Scientist: A lysine on one of the target's strands sits among several nanobody side chains. The target is a bacterial dinitrogenase iron-molybdenum cofactor biosynthesis protein.

Target sequence: MQKLKVAFATDNGKTFMGRHFGDADYYHIYEIDENNSELINIIKNTTEEEDIHADPKKAGSIAKLLKQENVQIVVSKIFGPNIKRIKKKFVCILMKQNSIENGIDVIKTNFLTIAEEWEIGENRKHLSL

Starting nanobody: QVQLQESGGGLVQAGGSLRLSCAASGSITRIYIMGWYRQAPGKQRELVAHSNYGGIPQYADSVKGRFTISRDNAKNTVYLQMNSLKPEDTAVYYCNAIGADSGGEILEYWGQGTQVTVSS

The predicted pose of the binder on its target:
């Protein structure tokens, strides 16, 4: 049974935040299929304001950490201009839901469409759910 | 309720090594991130290293190549191997752990700290 590894940009683990994907305090990584979801890992964003500005090679390090965790799908209310770069590595979901729980439900409902978008590779487009 | 207990601090000459341990106990949900912060007198507490549940580490630039973090998820324990110690590493080292409740809400825990002193 295929499962997708999905990272949710969040500051509290319960709701999406109103900032760009790369600015979240945490990334909650779930394994999701059509029927089930499980929180399997968390990445803490260690790019403190000063670290981000003082060390440019740390910019984009979140994407590297997510790839190391074999994340396929990234979810945020906002991606900003970086979505053009991020969508080459991940399926990007612009989420209309406010809670992570409701976001998970929508992903389950659209599971096959999301999985197909992942298989497209670098030419994929983002999804809005 | 989670409690974090640090051990392994002490006094060491520059160039020496120490190994810190931190064990979590109590009513534990899964602890997703365990790691170490440090605070020297008159300075802000800063990240040293942390490791997520899969063991992927992140290090402060000042310790890369000298310090190694590892964890044993079965024991809810994190380790910090500190090699090539410098006087600048002198600080109180605090264990930090991040879990989540059943609804995904972040739960953060801190230890009491252990002193590391590196003499010239």

Colleague: That lysine is K44, numbering sequentially along each chain rather than by an antibody scheme. All structures and binding effects here are predictions, and they may be mistaken.

Scientist: The first trial changes I to W at position 106, in CDR3. The isoleucine rests against the target's N12, Y26 and H28. What happens?

Colleague: It is a far poorer predicted binder, with no reliable placement on the target. Tryptophan is probably too bulky for that space.

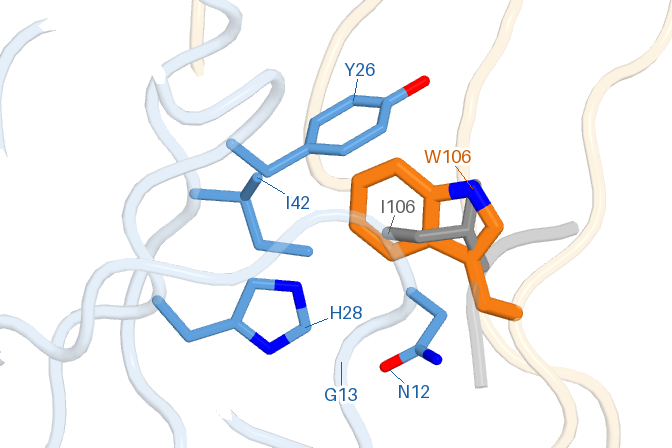
I to W at position 106, overlaid on the earlier pose near N12, Y26 and H28, with the old side chain gray, the new orange and target residues blue. These views use one predicted model apiece and draw its polar contacts as dashes; some don't hold up in repeat predictions, and the text doesn't count them.

Scientist: What about G to S at position 54, in CDR2, where glycine only grazes the target's N41?

Colleague: The modelled interface improves, and this becomes the running best. Serine hydrogen-bonds to the target's N41 and E69, so a small hydroxyl seems well matched to this polar spot.

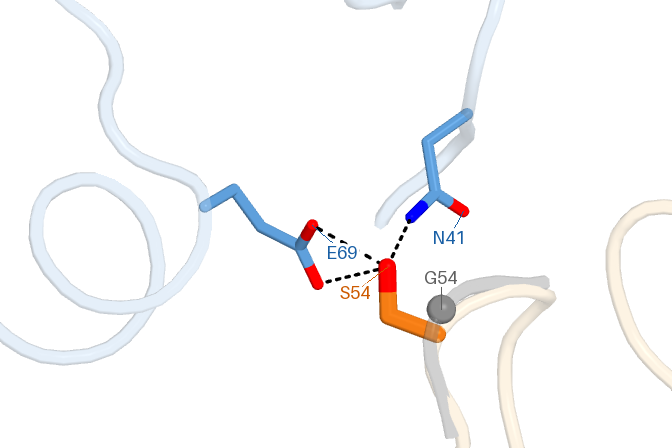
G to S at position 54, with target N41 and E69.

Scientist: Next door, G to L at position 55? That glycine has no lasting target contact.

Colleague: Predicted binding is about the same, so glycine stays. Leucine finds no steady partner either, which may explain it, though the binder's Q58 loses its hydrogen bond to the target's K44 backbone.

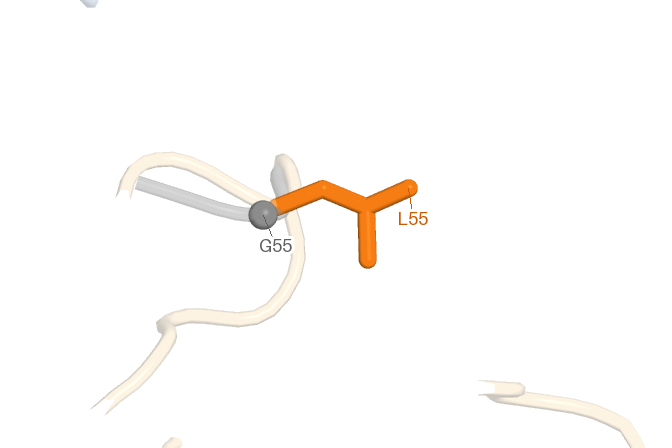
G to L at position 55, with no target residue close enough to draw.

Scientist: And I to P at position 56? This CDR2 isoleucine lies against Q68 and E69 on a target helix.

Colleague: The modelled interface deteriorates sharply. Proline just brushes Q68, and the binder's N52 loses its hydrogen bonds to the target's N41 and E69. The binder's R30 shifts its backbone bond from target I40 to L39, and its E105 gains a salt bridge to target K14. Proline probably both reaches less far and distorts CDR2.

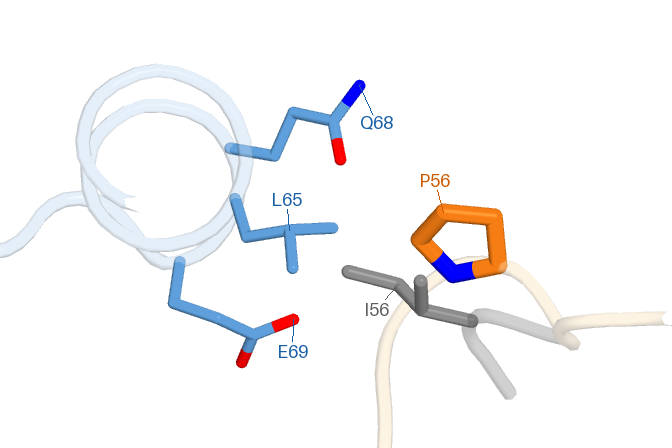
I to P at position 56, with target L65, Q68 and E69.

Scientist: In CDR1, take Y to R at position 32. Tyrosine covers the target's L39, I40, N41 and I42, and hydrogen-bonds to the L39 backbone.

Colleague: That is far less likely to bind, by the model, and no dependable binding arrangement emerges. A flexible, charged side chain presumably cannot replace a flat ring on this largely hydrophobic stretch.

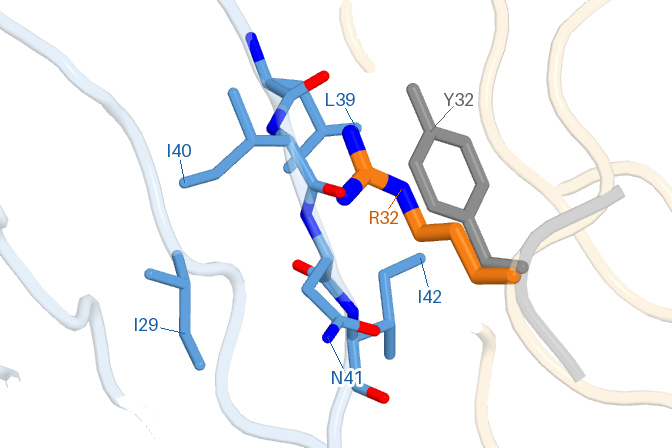
Y to R at position 32, overlaid on the earlier pose near target L39 through I42.

Scientist: How about Q to D at position 58, in CDR2? Glutamine hydrogen-bonds to the target's T46 and K44 backbone.

Colleague: The change is predicted to diminish binding. Aspartate keeps only the T46 bond, perhaps because it is shorter and lacks glutamine's hydrogen-bond donor.

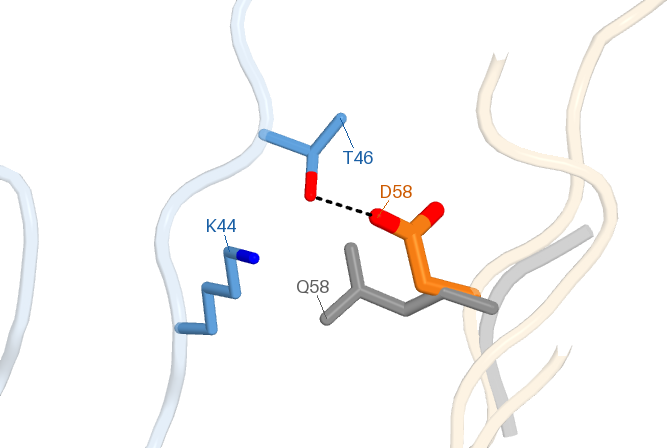
Q to D at position 58, with target K44 and T46.

Scientist: In CDR3, E105 leans against the target's K14. What does E to H at position 105 do?

Colleague: Predicted binding holds level, and glutamate stays. Histidine also touches K14, suggesting that this contact does not need a negative charge.

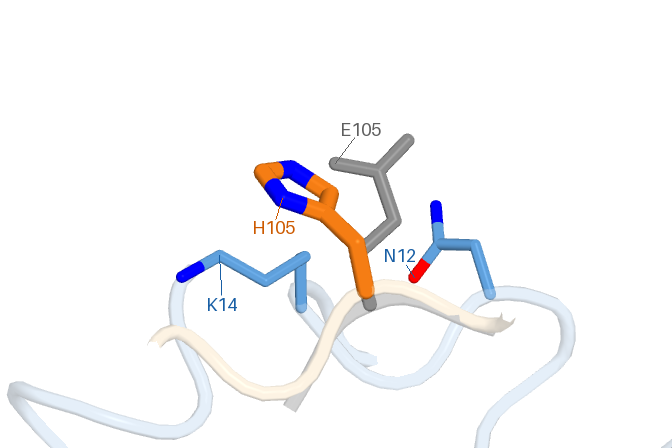
E to H at position 105, with target N12 and K14.

Scientist: Then I to L at position 33, in CDR1, where isoleucine meets the target's I42 and K44?

Colleague: It is predicted to bind worse. Leucine keeps I42 but trades K44 for the target's Y26. The binder's I106 gains contact with target L39, while its framework Y37 loses a hydrogen bond to K44. The different branching may unsettle the fit around that lysine.

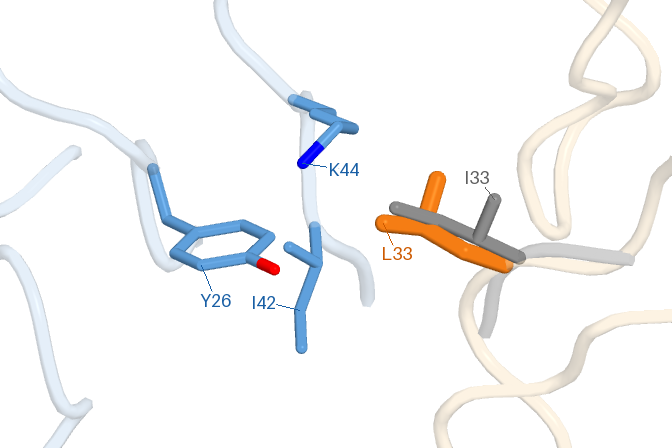
I to L at position 33, with target Y26, I42 and K44.

Scientist: What of G to R at position 99, a CDR3 glycine with no stable target contact?

Colleague: This is a better predicted binder and becomes the running best, alongside S54. Arginine makes no lasting contact itself, but the binder's Q58 now touches target L65, and its G104 backbone hydrogen-bonds to target H28. The effect looks indirect, possibly because replacing glycine steadies the loop.

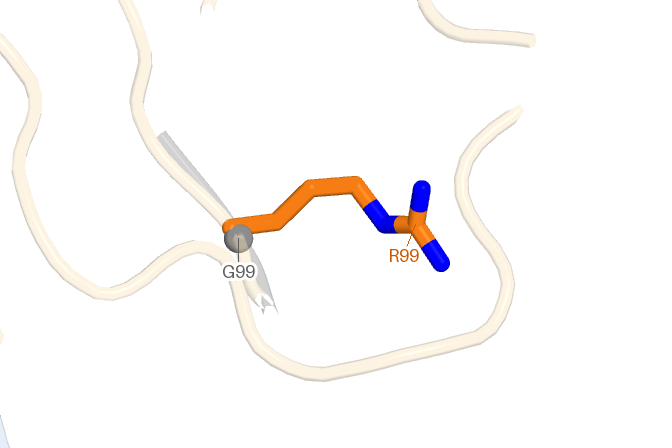
G to R at position 99, with no target residue close enough to draw.

Scientist: Now Y to F at position 32, removing the hydroxyl from the ring that spans target L39 through I42 and bonds to the L39 backbone?

Colleague: The model finds little difference, so tyrosine remains. Phenylalanine covers the same residues without the hydrogen bond, and the binder's Q58 lets go of target L65. Taken with the arginine result, this suggests that the ring matters more than the hydroxyl.

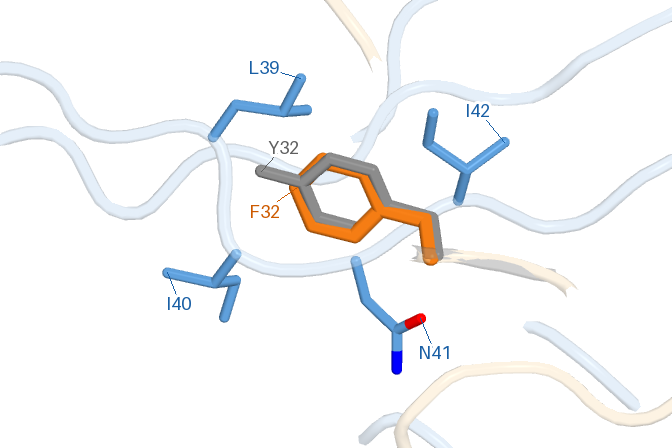
Y to F at position 32, with target L39, I40, N41 and I42.

Scientist: And Y to R at position 53, in CDR2, whose backbone hydrogen-bonds to the target's N41?

Colleague: It is about as likely to bind, by the model, and is not kept. The bond survives, plausibly because it needs no particular side chain. The binder's R30 loses its bond to the target's I40 backbone, and Q58 its contact with target L65.

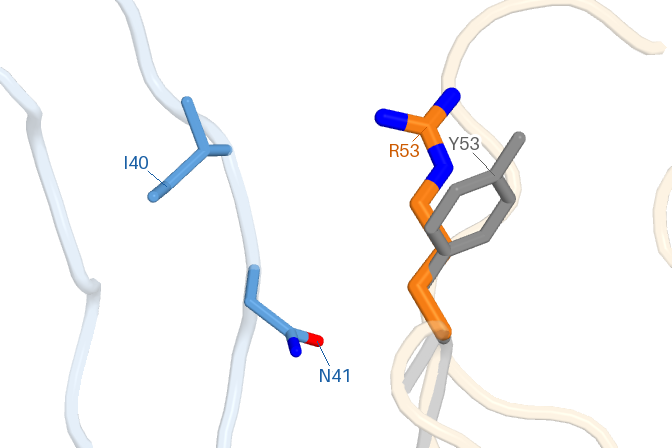
Y to R at position 53, with target I40 and N41.

Scientist: E108 in CDR3 forms a salt bridge with the target's K44. How does E to T at position 108 fare?

Colleague: The modelled interface deteriorates. Threonine merely skims the target's Y26. Being short and neutral, it cannot form the salt bridge, which is the likely cost.

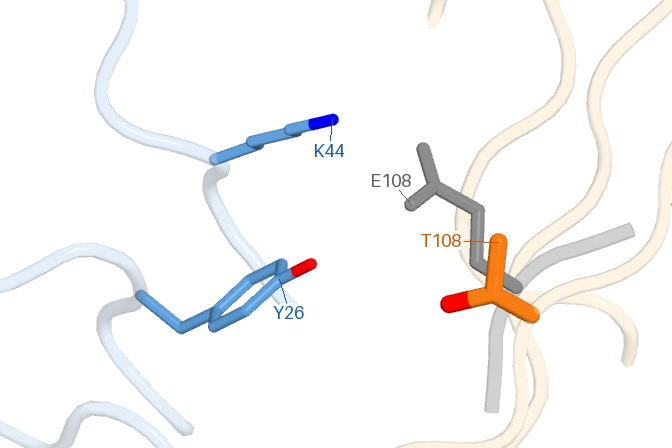
E to T at position 108, with target Y26 and K44.

Scientist: What about I to F at position 56, where isoleucine sits against the target's Q68 and E69?

Colleague: Predicted binding hardly moves, so isoleucine is retained. Phenylalanine keeps those contacts, although the binder's N52 loses its bond to target N41, and its I98 parts from target K44. This spot seems to accept a larger hydrophobic group that still reaches the helix.

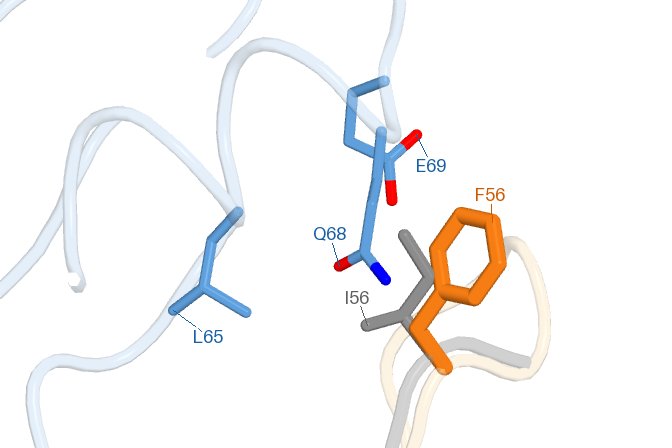
I to F at position 56, with target L65, Q68 and E69.

Scientist: And I to V at position 106? Isoleucine contacts the target's N12, Y26 and H28, with a backbone-to-backbone hydrogen bond to N12.

Colleague: It is a comparable predicted binder, and the running best stands. Valine loses H28 but keeps the rest. The space apparently tolerates a little trimming much better than tryptophan's bulk.

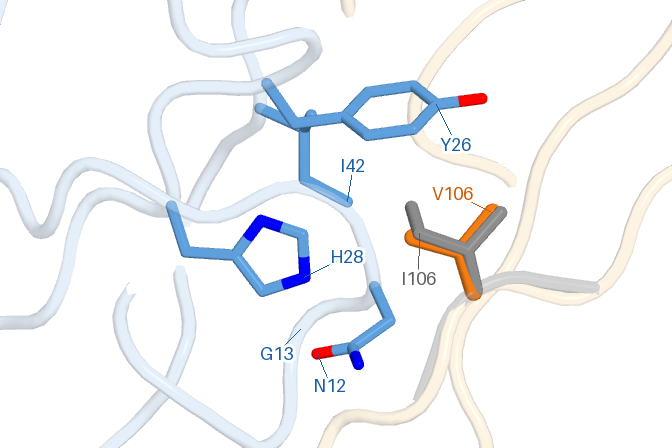
I to V at position 106, with target N12, Y26 and H28.

Scientist: Take E to S at position 105, shortening the side chain that touches the target's K14.

Colleague: The modelled interface is about as good, and glutamate stays. Serine still reaches K14. As with histidine, the position appears undemanding about size and charge.

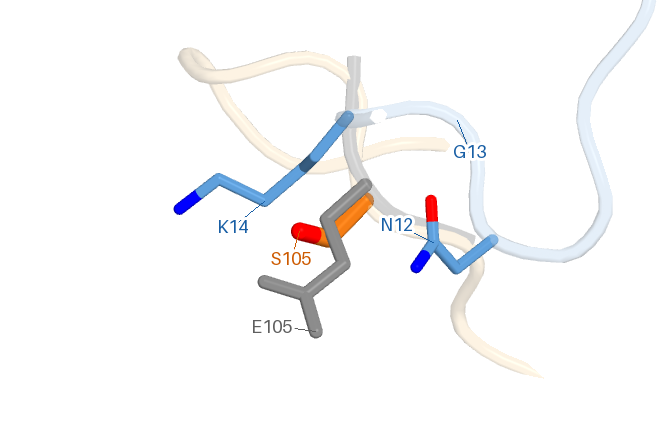
E to S at position 105, with target N12, G13 and K14.

Scientist: What happens with S to F at position 54, where serine hydrogen-bonds to the target's N41 and E69?

Colleague: That gives a poorer predicted binder. Phenylalanine lies against the target's I40 and N41 but cannot make serine's bonds. The binder's I106 gains contact with target I42, while N52 loses its bond to N41 and I98 its contact with K44. Added nonpolar contact seems a poor trade for these hydrogen bonds.

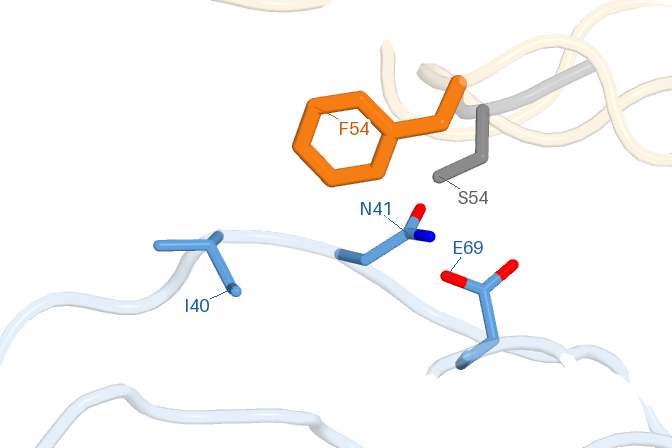
S to F at position 54, with target I40, N41 and E69.

Scientist: And G to S at position 104, in CDR3, whose backbone hydrogen-bonds to the target's H28?

Colleague: The change is predicted to diminish binding. Serine bonds to the target's Y30 instead of H28. Glycine may allow a backbone shape that serine disfavors, though the contacts alone do not establish that.

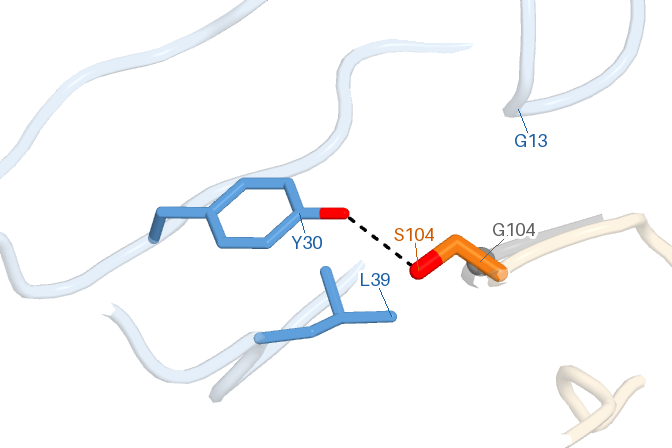
G to S at position 104, with target G13, Y30 and L39.

Scientist: Which design comes out best overall?

Colleague: The one carrying G to S at position 54 and G to R at position 99. It is predicted to bind far better than the start, with a confidently modelled interface.

Its sequence: QVQLQESGGGLVQAGGSLRLSCAASGSITRIYIMGWYRQAPGKQRELVAHSNYSGIPQYADSVKGRFTISRDNAKNTVYLQMNSLKPEDTAVYYCNAIRADSGGEILEYWGQGTQVTVSS

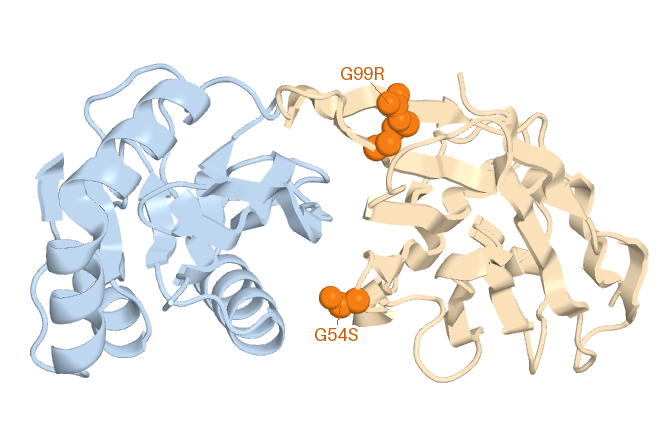
The final complex, with the target pale blue, the binder pale orange and the changed side chains as orange spheres.

Scientist: So what does this target want from a binder?

Colleague: Along the target's L39 through K44, the predictions favor an aromatic ring at binder position 32 and isoleucine at 33. At K44 itself, they favor glutamate at 108 for the salt bridge and glutamine at 58 for the backbone bond. The target's N41 and E69 suit small polar partners, S54 beside N52, with a sizeable hydrophobic residue at 56 against the helix.

In CDR3, they favor isoleucine or valine at 106, glycine at 104 and, probably indirectly, arginine at 99. Positions 53, 55 and 105 tolerate the changes tried. The predictions argue against great bulk at 54 or 106, proline at 56, arginine at 32, and changes at 33, 58 or 108 that give up contact with the target's K44.